Minibinder design against a bacterial YdhG-like protein

The surface covered by the binder ran from a helix of the target, a bacterial YdhG-like domain-containing protein, across several strands and their adjoining loops. It mixed aliphatic and aromatic side chains with charged ones. The binder was a helical miniprotein of 63 residues. No experiment stands behind the structures or outcomes described here; all are computed predictions.

Target sequence: MMSDNKVERLLEELQIMNPAGYELVQAARQVVYSVVPNASERVMYGGFMFSGGEQFCGVFAYKEHVSVEFGRGCDLQDPHGVLEGSGKLRRHIKLFTPTDIKAKFLELYVDAAHRQCDIFS

Starting binder sequence: MPLSFEDKKRKQEIRMLIGSVLRDYPFSEKMAKIAEKILENFDYVKDMTDEEVKEYIKKKLNQ

Folding the sequences together gives this model.
Amino acid sequence: MMSDNKVERLLEELQIMNPAGYELVQAARQVVYSVVPNASERVMYGGFMFSGGEQFCGVFAYKEHVSVEFGRGCDLQDPHGVLEGSGKLRRHIKLFTPTDIKAKFLELYVDAAHRQCDIFS
Amino acid sequence: MPLSFEDKKRKQEIRMLIGSVLRDYPFSEKMAKIAEKILENFDYVKDMTDEEVKEYIKKKLNQ
């Protein structure tokens, strides 16, 4: 099967198995596409990975939250103190409700992560 | 091939377990391959406990 079919299938499964997580995933995906309208999206690492040239973030559903993961999050400025994670490179923003998208400035961090990876565009 | 409802539920749980273990590691093609292989080998892992799945993932990361 084509990799784009995997995105649609995962969304359908999420809607049934984790409806609250599905709604948060969809909201987070809308933010990503608002920043990078032509982002490439594929299922990787068990979630939704986005690239605009290079991969710049991923969206992962958990039982009680959705995590937006930044592969080089250690290099992002964190003016609002919302980045979490103790790995060498990865940081994430946890979304527990739809209001967290704005309250945690998700668009700002997605934009910064994309610019970090898209040097020549 | 469609999975049963119970298998779909377990597969989603396994995706969450993969995410939780890999959260401490950088993104890489190696990590993507490990995640893909675990999900392709769902029949092998579906009956493991959550802790057994986490240990299985960690072992694959060290190989």

The first round made the replacement K8R, which came out ahead of the starting design in the prediction. In the binder's first helix, Lys8 had only grazed target Met17, whereas arginine packed against it and formed a salt bridge with target Glu13. Binder Arg15 gave up its own bridge to Glu13, and binder Gln12 gained contact with Met17. Fuller coverage of the target helix may explain the gain, and K8R was carried forward.

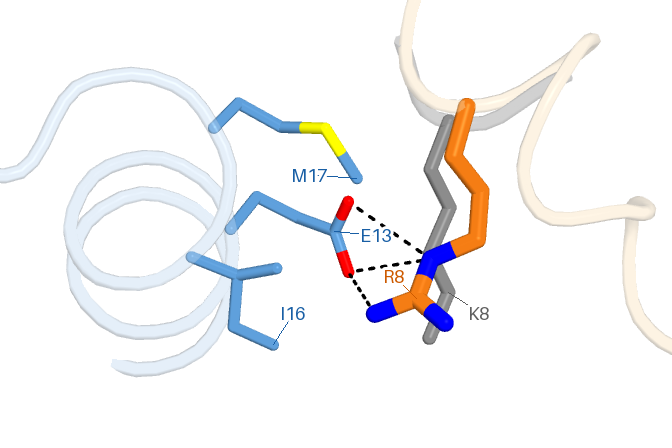
K8R, with the old side chain in gray, the new one in orange, and target Glu13, Ile16 and Met17 in blue. Throughout, dashed lines are the polar contacts of just the one model drawn; a bond that most other predictions lack is treated as absent in the text.

R15E came out behind the running best in the prediction. Binder Arg15, in the first helix, had rested on target Leu10 and Gly46, but glutamate reached only Gly46. The backbone hydrogen bond from binder Gly19 to target Tyr62 also disappeared.

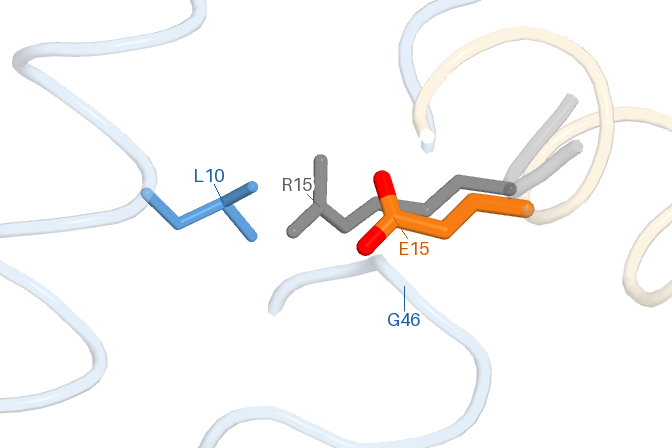
R15E beside target Leu10 and Gly46.

The pair R23M/P26E fell behind in the prediction. At the end of the first helix, binder Arg23 had hydrogen-bonded to target Tyr62 and Ser67, packed against Tyr62 and His92, and formed a salt bridge with Glu69. Methionine, lacking a comparable polar tip, made just a backbone hydrogen bond to target Arg90. In the binder's loop, Glu26 lay against target Leu89 as proline had.

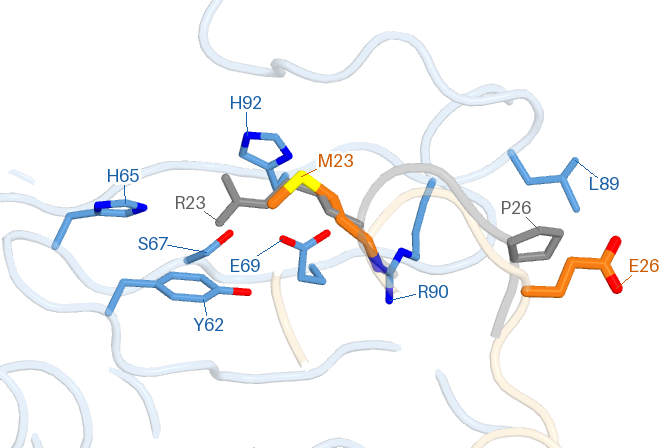
R23M/P26E with target Tyr62, Ser67, Glu69, Leu89, Arg90 and His92.

With S28L, the design came out behind in the prediction. This loop position bonded to target Tyr45 through its backbone with either side chain, so leucine added bulk without a new partner. Nearby, binder Pro26 lost target Leu89, while binder Phe27 gained target Glu69.

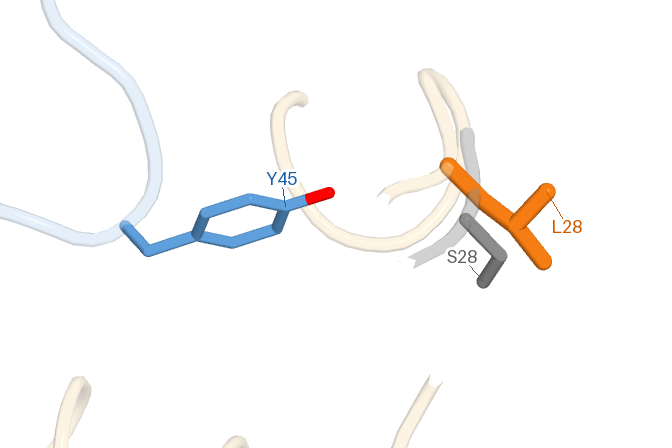
S28L next to target Tyr45.

P26E alone finished about level with the running best in the prediction and was not kept. Glutamate preserved the packing against target Leu89. This suggested that R23M had caused the earlier pair's setback.

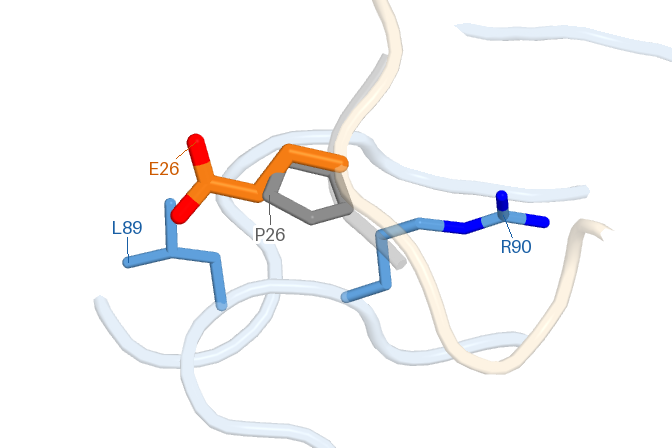
P26E near target Leu89 and Arg90.

Next came R23H/S28Y, which the prediction placed behind. Binder His23 hydrogen-bonded to target Glu69 and His92 and, through its backbone, to Arg90, but lacked arginine's salt bridge and bonds to Tyr62 and Ser67. Binder Tyr28 simply retained the backbone bond to target Tyr45. Neither replacement could be blamed separately.

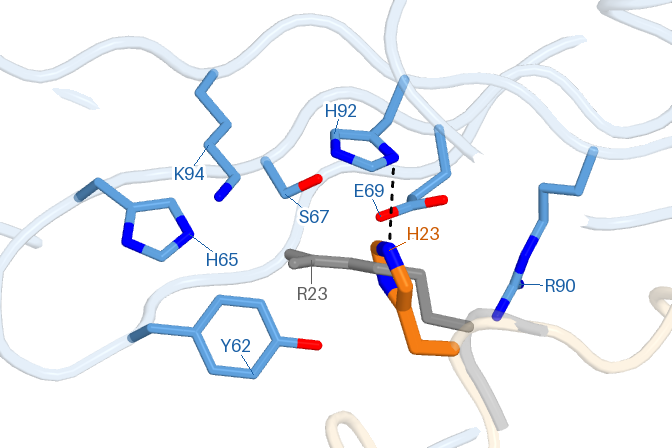
R23H among target Tyr62, Ser67, Glu69, Arg90 and His92.

F27D came out about even in the prediction and was not adopted. From the binder's loop, Phe27 had packed against target Tyr45, Met49, Phe60, Gly71 and Arg90, whereas aspartate found no lasting partner. The binder shifted, bringing its Gln12 and Met16 onto target Gly46 and giving up contacts with target Leu10, Tyr62 and Lys63. The new pose may have compensated, though the contacts did not readily explain why losing the ring cost so little.

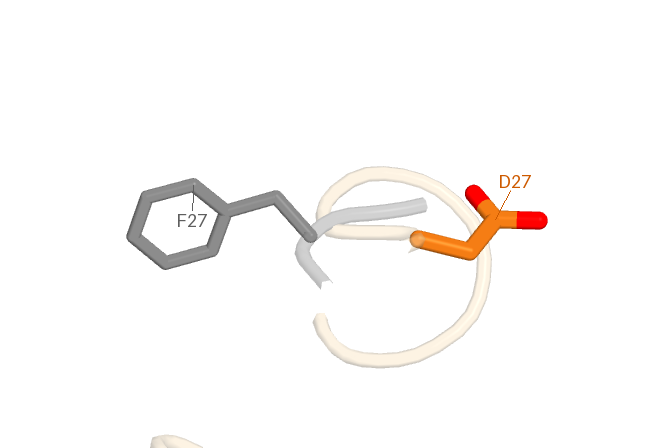
F27D, with the old binder laid onto the new pose and no target residue close enough to be drawn.

I18R/R23K landed far behind in the prediction. Binder Ile18, in the first helix, had only brushed target Tyr45, while binder Arg23 had engaged the polar patch around target Glu69. The variant could not be placed reliably on the target, leaving no new contacts to interpret.

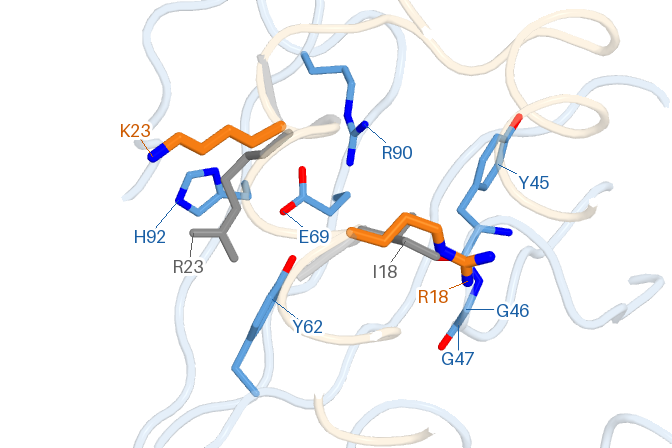
I18R/R23K laid onto the earlier design's pose, with target Tyr45, Gly46, Tyr62, Glu69 and His92.

The prediction put L22E behind the running best. Leucine and glutamate made the same backbone hydrogen bond from the binder's first helix to target Arg90, so the contacts offered no explanation.

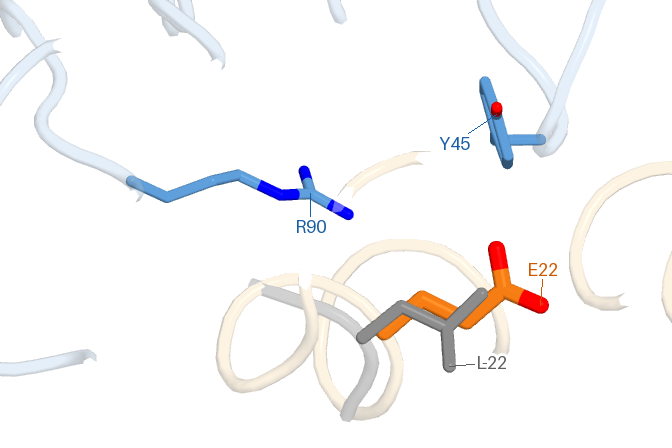
L22E with target Tyr45 and Arg90.

Q12R came out far behind in the prediction. Binder Gln12 had packed against target Met17, and with arginine there the complex had no dependable modelled arrangement. A long, charged side chain may have been hard to accommodate against this largely nonpolar face of the target helix.

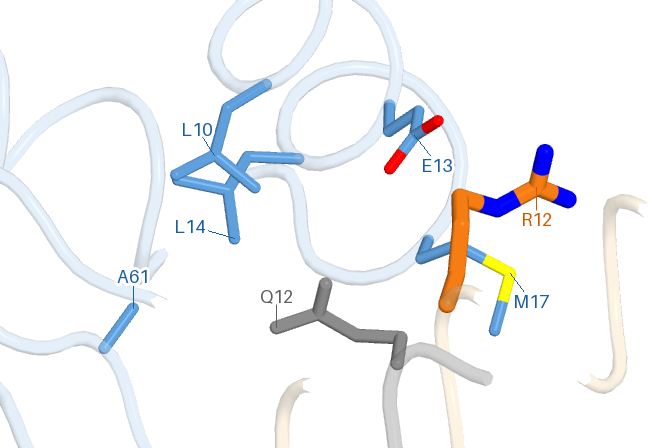
Q12R with target Leu10, Glu13, Leu14 and Met17.

The round with F5H/R8Y ended far behind in the prediction. Both first-helix positions still touched target Met17, but binder Tyr8 merely packed against target Glu13, where arginine had formed a salt bridge. The lost charge pair, the more polar ring at position 5, or both could have been responsible.

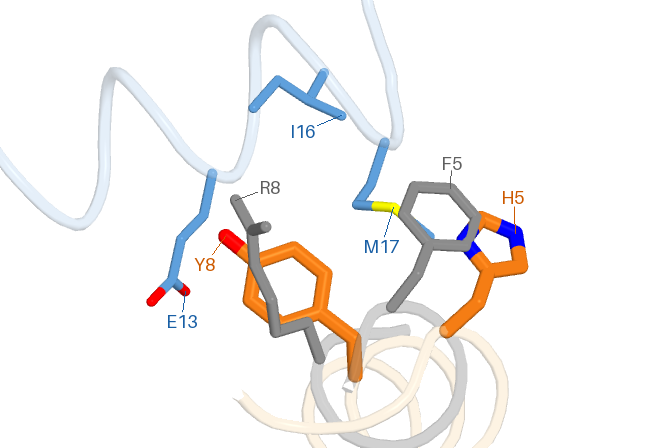
F5H/R8Y beside target Glu13, Ile16 and Met17.

Q12M came out ahead in the prediction. Where glutamine had packed only against target Met17, binder Met12 also reached target Leu10, Glu13 and Leu14. A flexible, nonpolar chain probably suited this leucine-lined surface better than an amide or a charge. Q12M joined K8R in the running best.

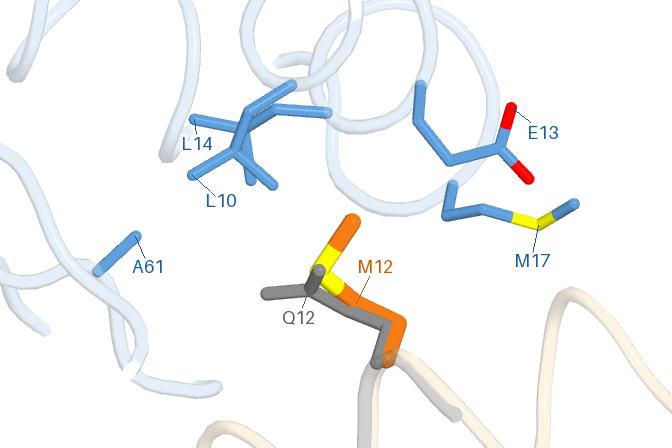
Q12M with target Leu10, Glu13, Leu14 and Met17.

R23Q/S28D moved ahead of that design in the prediction. Binder Gln23 exchanged the salt bridge with target Glu69 for a hydrogen bond and packing, stayed against target His92, and added a backbone bond to target Arg90. It gave up hydrogen bonds to target His65 and Ser67 but also removed a positive charge from beside target Lys94. Binder Asp28 kept the backbone bond to target Tyr45, and binder Asp24 gained a hydrogen bond to target Ser86.

Relief of repulsion and a better seated loop may have outweighed the losses, which included the contact of binder Met12 with target Met17. Both replacements were carried forward, their separate contributions unknown.

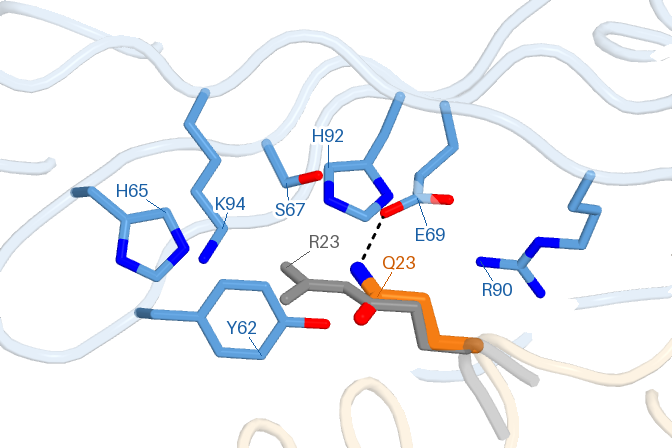
R23Q among target Glu69, Arg90, His92 and Lys94.

F27R trailed far behind the new running best in the prediction. Binder Arg27 formed a salt bridge with target Glu69, but lost the ring's packing on target Met49 and Gly71 and brought a like charge near target Arg90. Binder Gln23 also lost its hold on Glu69, suggesting that the two side chains competed for it.

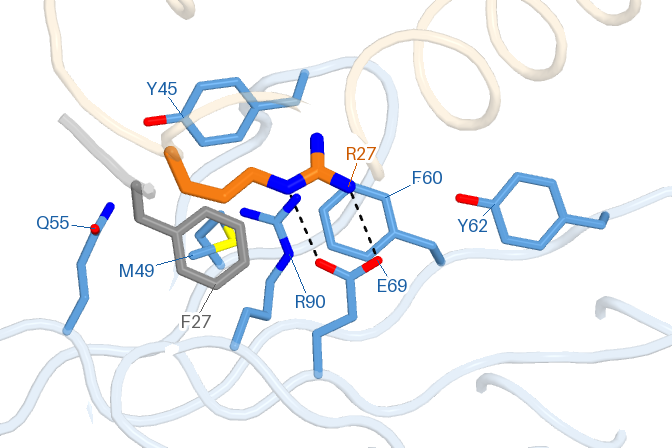
F27R with target Tyr45, Met49, Phe60, Glu69 and Arg90.

For Q23R/F27Y, the predicted result was far behind. Binder Arg23 regained its salt bridge with target Glu69, and binder Tyr27 kept most of the ring's packing and hydrogen-bonded to target Arg90. However, the ring left target Gly71, and binder Asp24 lost target Ser86. These modest changes did not clearly account for so large a drop.

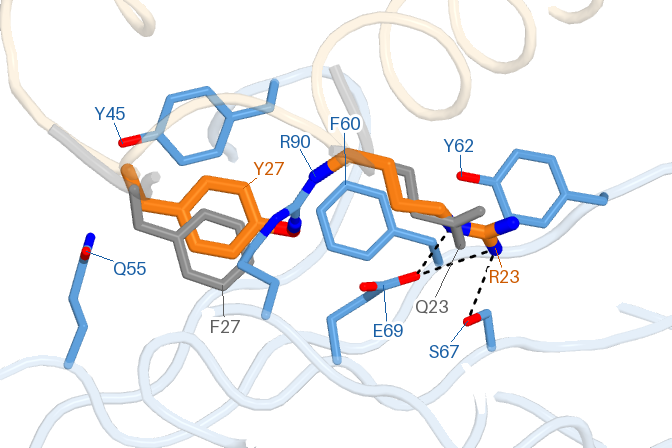
Q23R/F27Y with target Tyr45, Phe60, Ser67, Glu69 and Arg90.

F5M/D24Q roughly tied with the running best in the prediction and was not kept. Binder Met5 covered target Met17 as phenylalanine had. In the loop, Gln24 lost aspartate's hydrogen bond to target Ser86 and only skimmed target Gly87 and Lys88, so that bond appeared dispensable, at least in this pairing.

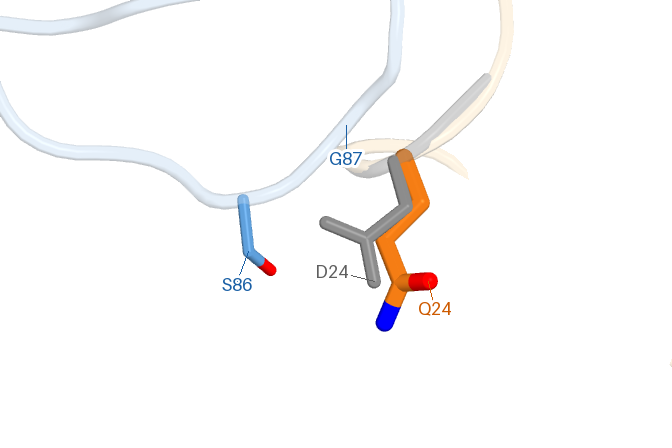
D24Q near target Ser86 and Gly87.

F5I/M12W came out far behind in the prediction. Binder Ile5 lost contact with target Met17, and binder Trp12 touched target Leu10 and Leu14 but no longer Glu13. Farther along, binder Gln23 lost target Arg90 and His92. The branched isoleucine or the bulky tryptophan may have disturbed how the whole helix sat.

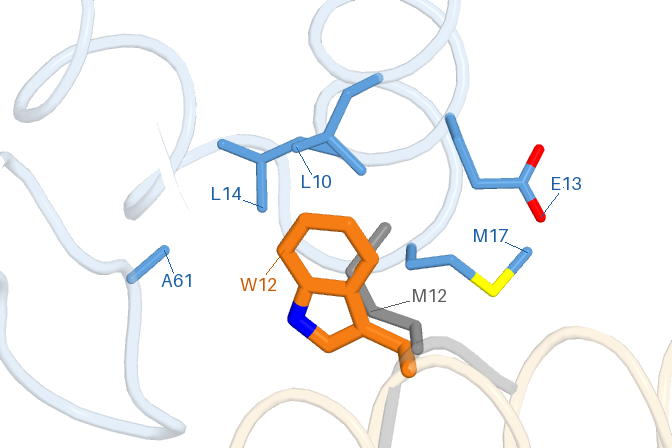
M12W with target Leu10, Glu13, Leu14 and Met17.

The prediction left R15A far behind. Binder Arg15 had packed against target Leu10, whereas alanine made no stable contact. Binder Met12 also lost Leu10, and binder Gln23 lost target Arg90 and His92, suggesting that the long side chain helped position its neighbours.

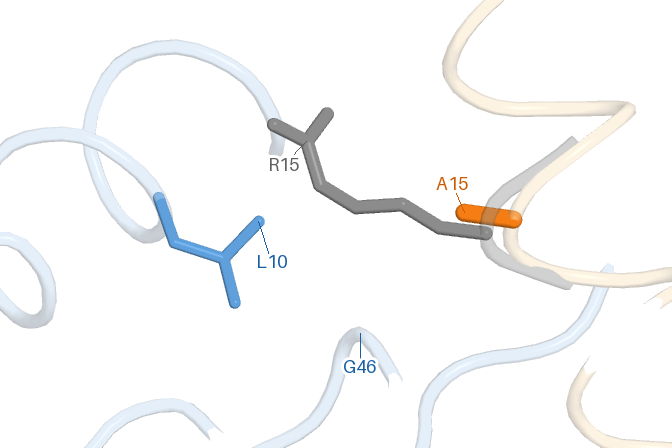
R15A near target Leu10 and Gly46.

R15K finished behind in the prediction. Lysine preserved the charge and the packing on target Leu10 and added target Gly46, while binder Asp24 lost its bond to target Ser86. The contacts explained little, but positive charge alone was apparently not enough.

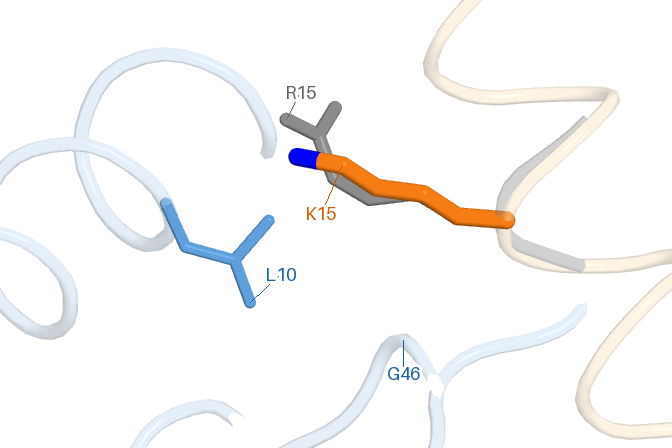
R15K with target Leu10 and Gly46.

The best design overall carried K8R/Q12M/R23Q/S28D. It came out far ahead of the start in the prediction, with a confidently modelled interface.

Final binder sequence: MPLSFEDRKRKMEIRMLIGSVLQDYPFDEKMAKIAEKILENFDYVKDMTDEEVKEYIKKKLNQ

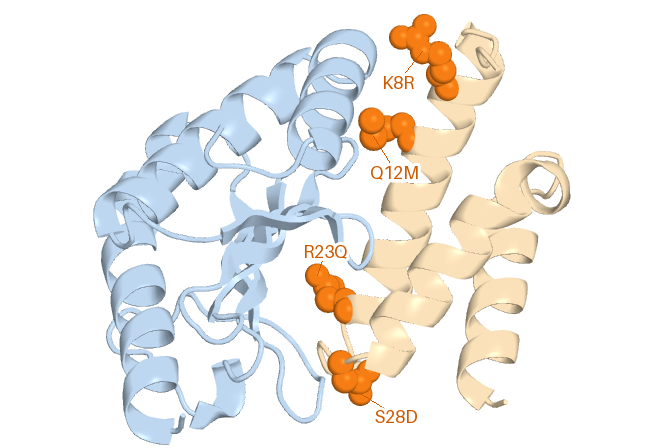
The whole final complex, with the target in pale blue, the binder in pale orange and the side chains changed from the start as orange spheres.

Against the target helix, the predictions favored binder Arg8 to pair with target Glu13, a flexible nonpolar Met12 against target Leu10 and Leu14, and Arg15 over target Leu10. Phenylalanine, or perhaps methionine, at binder position 5 covered target Met17. They disfavored arginine at binder position 12, glutamate, alanine or lysine at 15, and the pairs F5H/R8Y and F5I/M12W.

Over the strands and loops, the predictions favored a neutral, polar binder Gln23 facing target Glu69 and His92, together with binder Asp28. Binder Phe27 supplied broad packing around target Tyr45, Met49 and Phe60, although aspartate was tolerated in an earlier, shifted pose. Backbone bonds to target Tyr45, Tyr62 and Arg90 completed the modelled interface, along with binder Met31, Ala32 and Ala35 against Tyr45. The changes predicted to be worth avoiding here were glutamate at binder position 22, arginine at 27, leucine at 28, probably methionine at 23, and the pairs I18R/R23K, R23H/S28Y and Q23R/F27Y.